# Substitutions in a nanobody against a dinitrogenase cofactor biosynthesis domain

The starting design is a 118-residue nanobody directed at a bacterial dinitrogenase iron-molybdenum cofactor biosynthesis domain-containing protein. All structures and effects on binding described here come from computational prediction, not laboratory measurement.

Target sequence: MKIAITAHGEDRQATVDSRFGRADYFVLYDEEKDAWTALPNTQNLEAAHGAGIQAGQTLAKTGARVLITGHVGPKAFKVLQAEQIAMYSLGEMNGTAAEALAAFQSGKLTAIAVPNALDMKK

Starting nanobody: EVQLVESGGGLVQPGGSLTLSCAASGSTSSISGMAWYRQAPGKKRELVAGINGSTATYYMDSVKGRFTISRDNAKNSVYLQMNSLRAEDTAVYYCAALRARPPPPEYWGQGTLVTVSS

Residues are numbered sequentially along each chain, not by an antibody scheme. Much of the interface lies on the target loop from Thr110 to Pro115, which meets the nanobody's Ser32 in CDR1, Asn52 and Tyr58 in CDR2, and Leu98 in CDR3. In the framework, Leu47 spans this loop and target Phe77, while Tyr37 hydrogen-bonds to target Gln81. Further along CDR3, Arg101 bonds to the backbone of target Gln105, and Pro102 rests against target Tyr88 and Phe104.

Each design is compared with the parent sequence, meaning the best one so far.

## Glu106Phe

In terms of predicted binding, Glu106Phe is a step backward from the parent sequence. This CDR3 glutamate has no stable target contact, and the variant cannot be placed with confidence, so the contacts do not explain the loss.

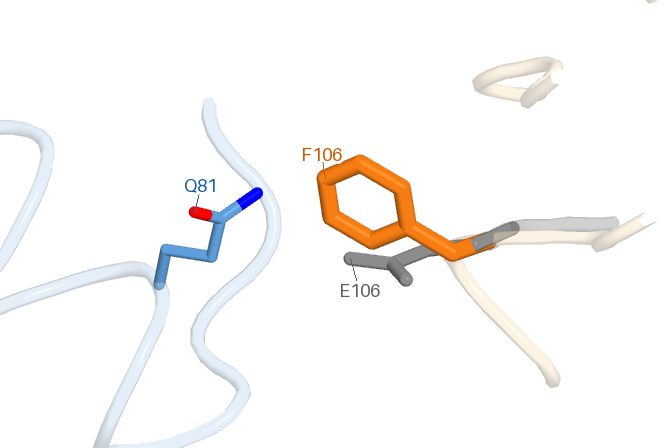
Glu106Phe near target Gln81, with the old side chain in gray, the new one in orange and the target in blue. Only one of the repeated predictions is pictured each time, with dashes for its possible hydrogen bonds; some don't hold up in repeat predictions, and the text doesn't count them.

## Ser32Leu

The Ser32Leu variant is predicted to bind the target worse. Serine lies against target Thr110 and hydrogen-bonds to the backbone of Ala111, whereas leucine yields no reliable pose. The site may prefer a polar side chain.

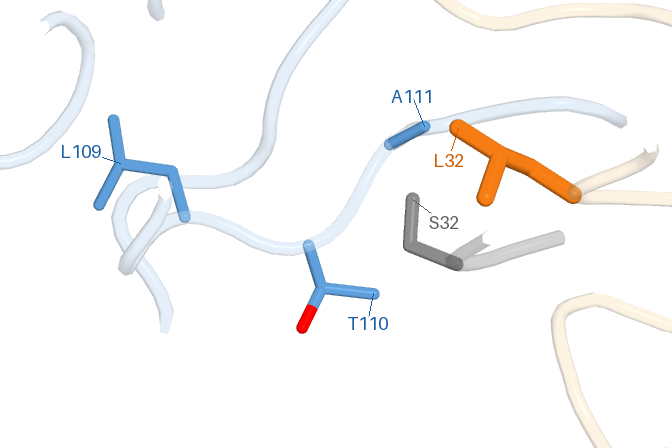
Ser32Leu beside target Leu109, Thr110 and Ala111.

## Pro102Asp

The computed binding call for Pro102Asp is a loss. The proline ring sits against target Tyr88 and Phe104, and with aspartate the docking becomes uncertain. Burying a charge on this aromatic patch is probably costly.

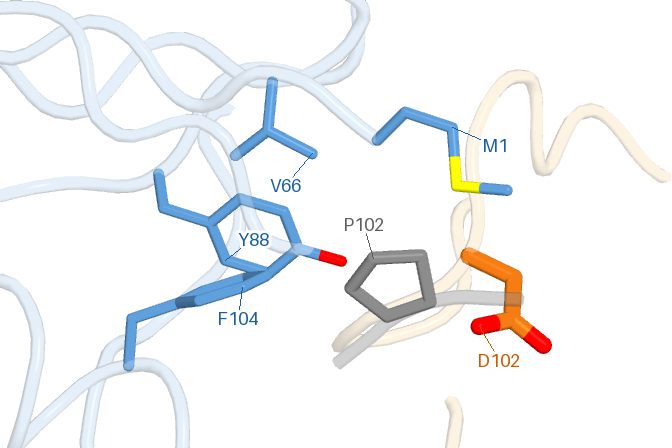
Pro102Asp with target Met1, Val66, Tyr88 and Phe104.

## Asn52Asp

Relative to the parent sequence, Asn52Asp is predicted to disfavor complex formation. Asparagine contacts target Ile112 and Val114 and hydrogen-bonds to the backbone of Ala113 and Val114. Aspartate has a similar shape but adds a charge and lacks the amide donor, which may be why no dependable pose emerges.

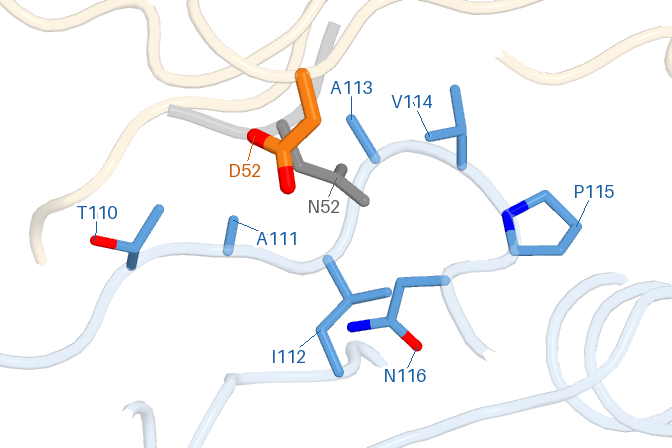
Asn52Asp along the target loop from Thr110 to Asn116.

## Ala56Ser

With Ala56Ser applied, binding is expected to be enhanced, and this design becomes the parent sequence. In CDR2, alanine grazes target Val114, while serine grazes Asn116. A hydroxyl may suit this polar edge, although such faint contacts explain little.

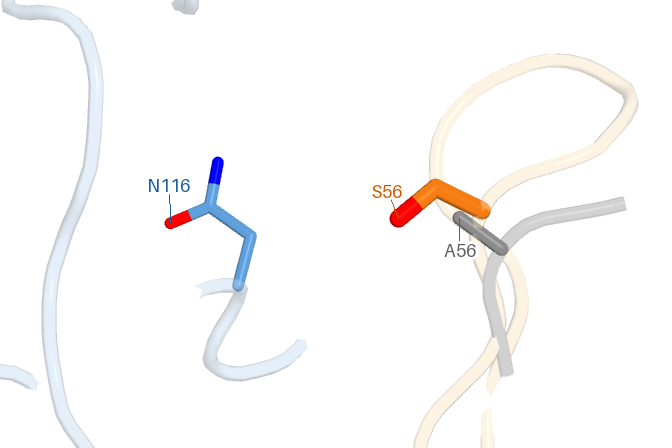
Ala56Ser near target Asn116.

## Ser32Gly, Leu98Phe and Glu106His

For predicted binding, Ser32Gly with Leu98Phe and Glu106His is a large step backward. In the parent sequence, Leu98 fits against target Ala111 and Ala113, while Ser32 brushes target Thr110 and Ala111 and Glu106 brushes target Gln81. The variant has no convincing pose. Phenylalanine may crowd the alanines, but its effect cannot be separated from the others.

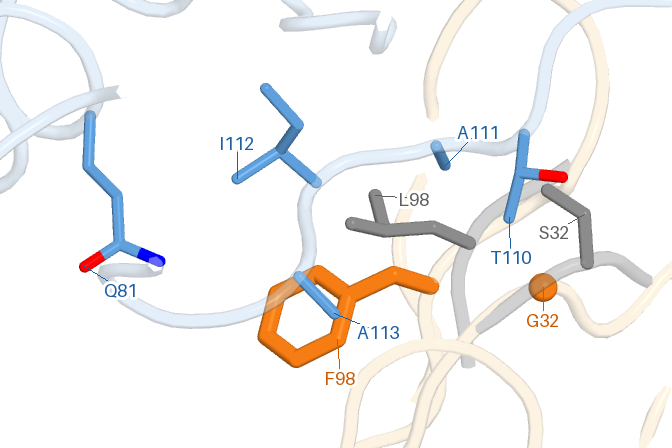
Leu98Phe and Ser32Gly with target Gln81 and Thr110 to Ala113.

## Leu98Pro

The Leu98Pro variant is predicted to bind far better and becomes the parent sequence. Proline covers the same target residues as leucine, Ala111 and Ala113, but contacts change elsewhere. Leu47 now packs against target Phe77, Pro105 reaches target Gln84, and Pro102 replaces Pro104 against target Ala86. Because proline restricts the backbone, it plausibly holds CDR3 in a shape that seats the nanobody better.

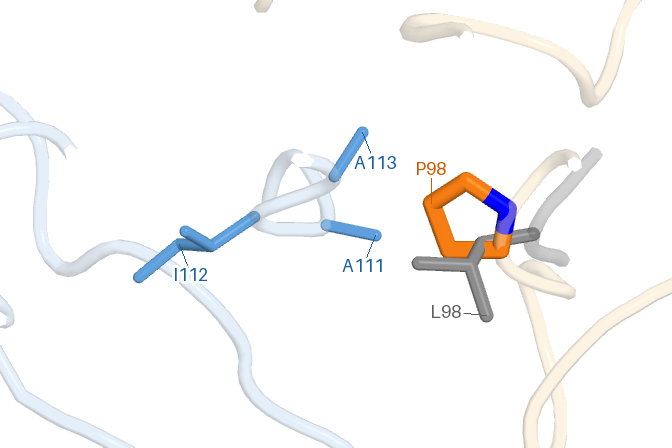
Leu98Pro against target Ala111, Ile112 and Ala113.

## Arg99Gly

The modelled binding call for Arg99Gly is a loss, so the parent sequence stands. Both residues hydrogen-bond through their backbone to target Tyr88. With glycine, however, Pro102 loses its packing against target Ala86 and Tyr88, and Pro105 loses target Gln84. In this background, a more flexible CDR3 may sit less securely.

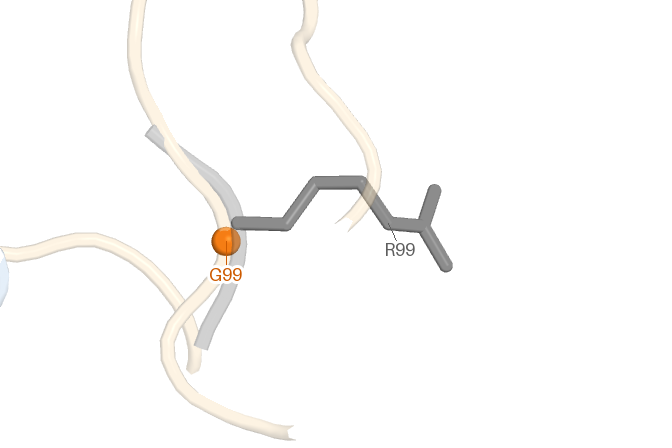
Arg99Gly, with no target residue near enough to be drawn.

## Thr55Gly, Arg99Gly and Glu106Phe

Together, Thr55Gly, Arg99Gly and Glu106Phe are predicted to favor complex formation, and all three enter the parent sequence. Position 55 in CDR2 has no stable target contact before or after. Gly99 keeps the backbone bond to target Tyr88, and Arg101 adds another. Where Glu106 only brushes target Gln81, Phe106 also lightly touches Phe77, Ile112 and Ala113, a nonpolar surface that may suit its ring.

Two of these substitutions fare worse alone, Glu106Phe in an earlier parent sequence. Their effects may depend on context, and no single change can take the credit.

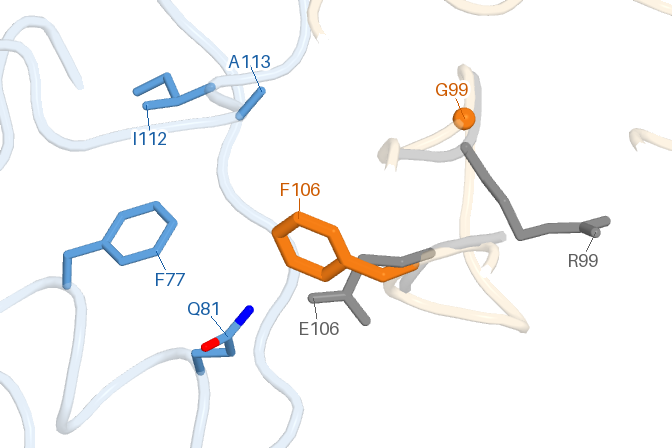
Glu106Phe and Arg99Gly with target Phe77, Gln81, Ile112 and Ala113.

## Gly50Met

With Gly50Met applied, predicted binding is greatly reduced. This CDR2 glycine just touches target Val114, and methionine leaves the complex without a trustworthy pose. There is probably no room for a long side chain.

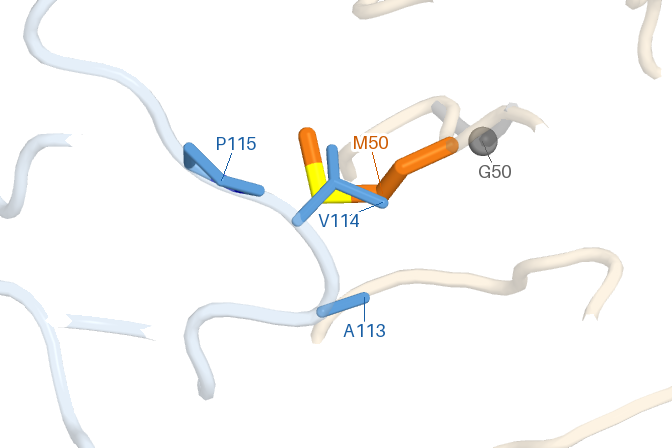
Gly50Met laid onto the earlier design's pose, beside target Ala113, Val114 and Pro115.

## Asn52Val, Ala100Val and Pro105Arg

In terms of computed binding, Asn52Val with Ala100Val and Pro105Arg is a major setback. Val52 cannot make asparagine's bonds to the target backbone and only skims Val114. In CDR3, position 100 trades light contact with target Tyr88 and Phe104 for light contact with Tyr88, Gly107 and Leu109, while Arg105 loses proline's contact with target Gln84.

The pose also shifts. Pro102 gains target Phe104 and Gln105, and Pro104 gains target Met1, but Arg101 gives up its salt bridge to target Glu31, its bond to Tyr88 and its packing against Phe104. The new packing apparently cannot replace the lost polar bonds, although no one substitution can be blamed.

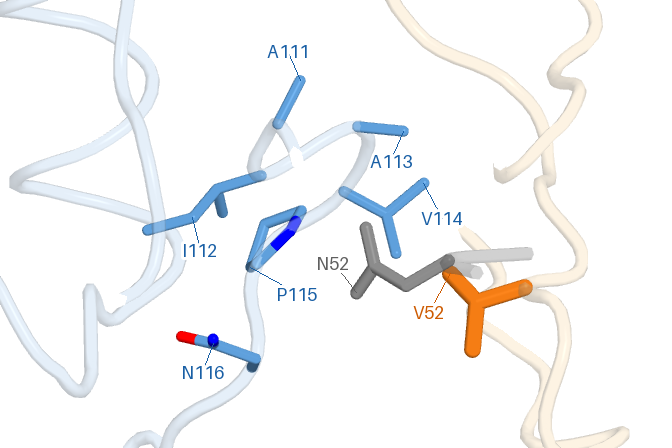
Asn52Val along the target loop from Ala111 to Asn116.

## Ser32Asn

The Ser32Asn variant is expected to bind about as well as the parent sequence, which keeps serine. Ser32 now only grazes target Thr110. Asparagine lies more fully against it, seemingly to little benefit.

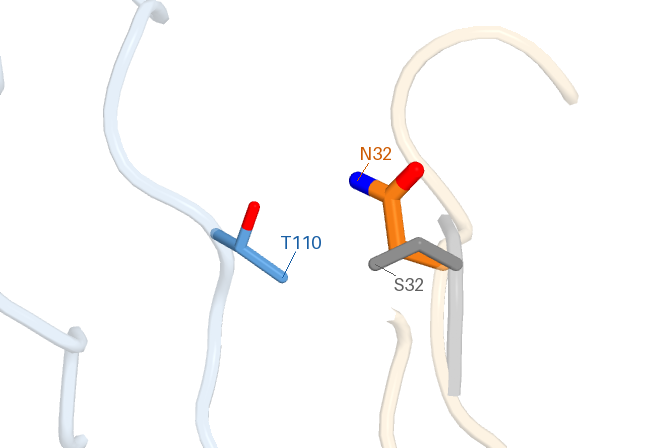
Ser32Asn beside target Thr110.

## Gly50Phe, Asn52Leu and Gly99Tyr

The predicted binding call for Gly50Phe with Asn52Leu and Gly99Tyr is a heavy loss. No reliable pose is found. Phenylalanine adds bulk beside target Val114, leucine removes the amide that bonds to target Ala113 and Val114, and tyrosine replaces the glycine bonded to target Tyr88. The first two echo earlier losses at those positions, but the individual contributions are unresolved.

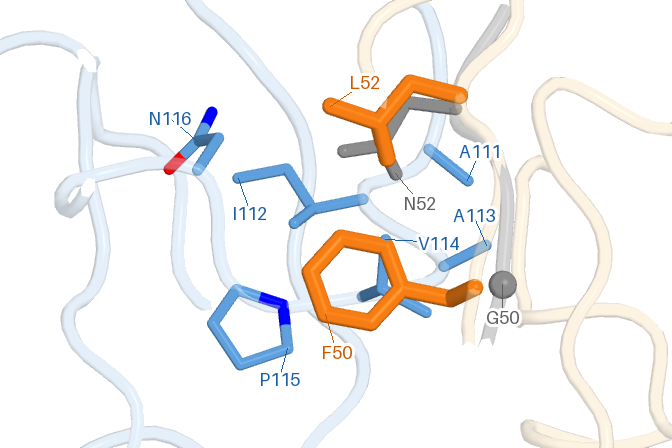
Asn52Leu and Gly50Phe laid onto the earlier design's pose, with target Ala111 to Asn116.

## Ser32His

Relative to the parent sequence, Ser32His seems to leave modelled complex formation unaffected, and it is not retained. Like asparagine, histidine turns a glancing contact with target Thr110 into closer packing. The site appears to tolerate these polar residues without rewarding them.

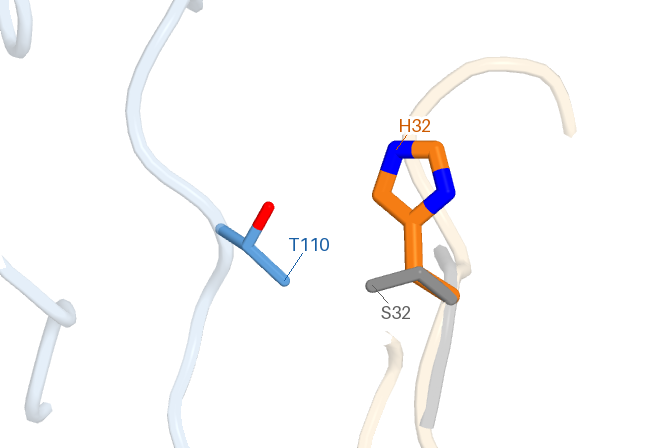
Ser32His beside target Thr110.

## Ile51Pro

With Ile51Pro applied, binding is expected to fall sharply. Isoleucine only brushes target Ala113 and Val114, and proline still brushes the latter. Yet neighboring Asn52 loses its bonds to the backbone of both, and Leu47 loses target Phe77. Proline probably distorts the CDR2 backbone that positions Asn52.

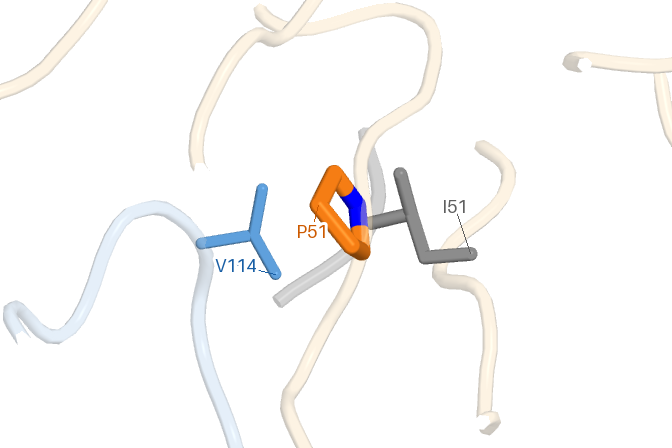
Ile51Pro near target Val114.

## Ser32Arg, Tyr58Val and Ala100Ser

For predicted binding, Ser32Arg with Tyr58Val and Ala100Ser is a large step backward. In the parent sequence, Tyr58 covers target Pro74, Val114 and Pro115, whereas Ser32 merely skims target Thr110 and Ala100 skims target Tyr88 and Phe104. The variant cannot be docked confidently. Loss of the aromatic ring is a plausible cause, though it is not tested alone.

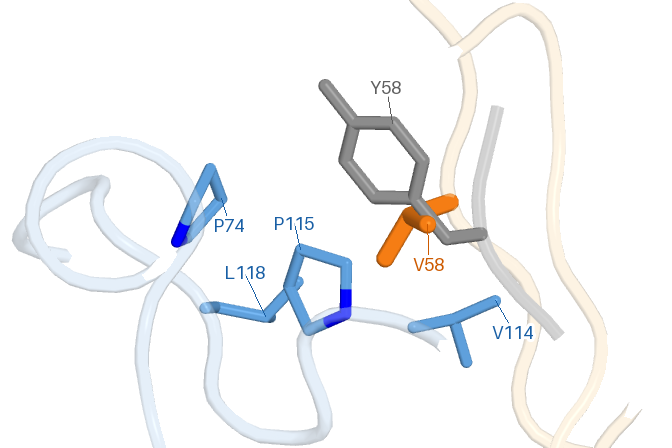
Tyr58Val with target Pro74, Val114, Pro115 and Leu118.

## The final design and what the predictions favor

The best design carries Thr55Gly, Ala56Ser, Leu98Pro, Arg99Gly and Glu106Phe. It is predicted to bind far better than the starting design, with a confidently modelled interface.

Final nanobody: EVQLVESGGGLVQPGGSLTLSCAASGSTSSISGMAWYRQAPGKKRELVAGINGSGSTYYMDSVKGRFTISRDNAKNSVYLQMNSLRAEDTAVYYCAAPGARPPPPFYWGQGTLVTVSS

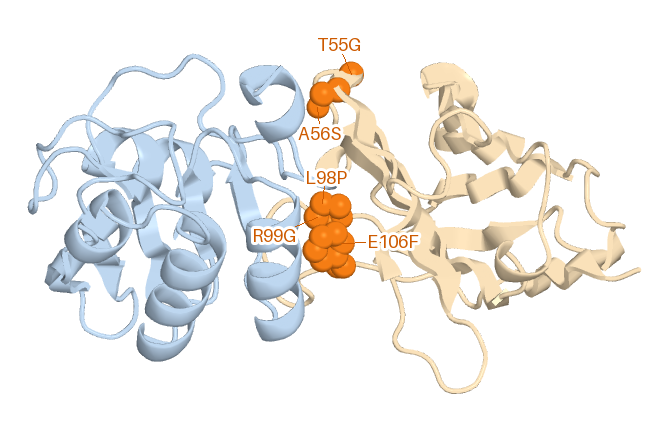
The final complex, with the target in pale blue, the nanobody in pale orange and side chains that differ from the start as orange spheres.

Along the target loop from Ala111 to Pro115, the predictions favor a binder with an amide at position 52 to bond to the backbone, Leu47 and aromatic Tyr58 over the nonpolar side chains, and Pro98 against the alanines. Tyr37 adds a hydrogen bond to target Gln81. In CDR3, the backbones of Gly99 and Arg101 bond to target Tyr88, Arg101 pairs with target Glu31, Pro102 covers target Val66, Ala86 and Tyr88, and Pro105 meets target Gln84.

The predictions disfavor bulk at binder position 50, proline at 51, and aspartate at 52 or 102. Position 32 accepts serine, asparagine or histidine, while leucine fares worse in the starting background. Gly99 and Phe106 are favored only together with Gly55 in a sequence carrying Pro98, so they are best treated as a set.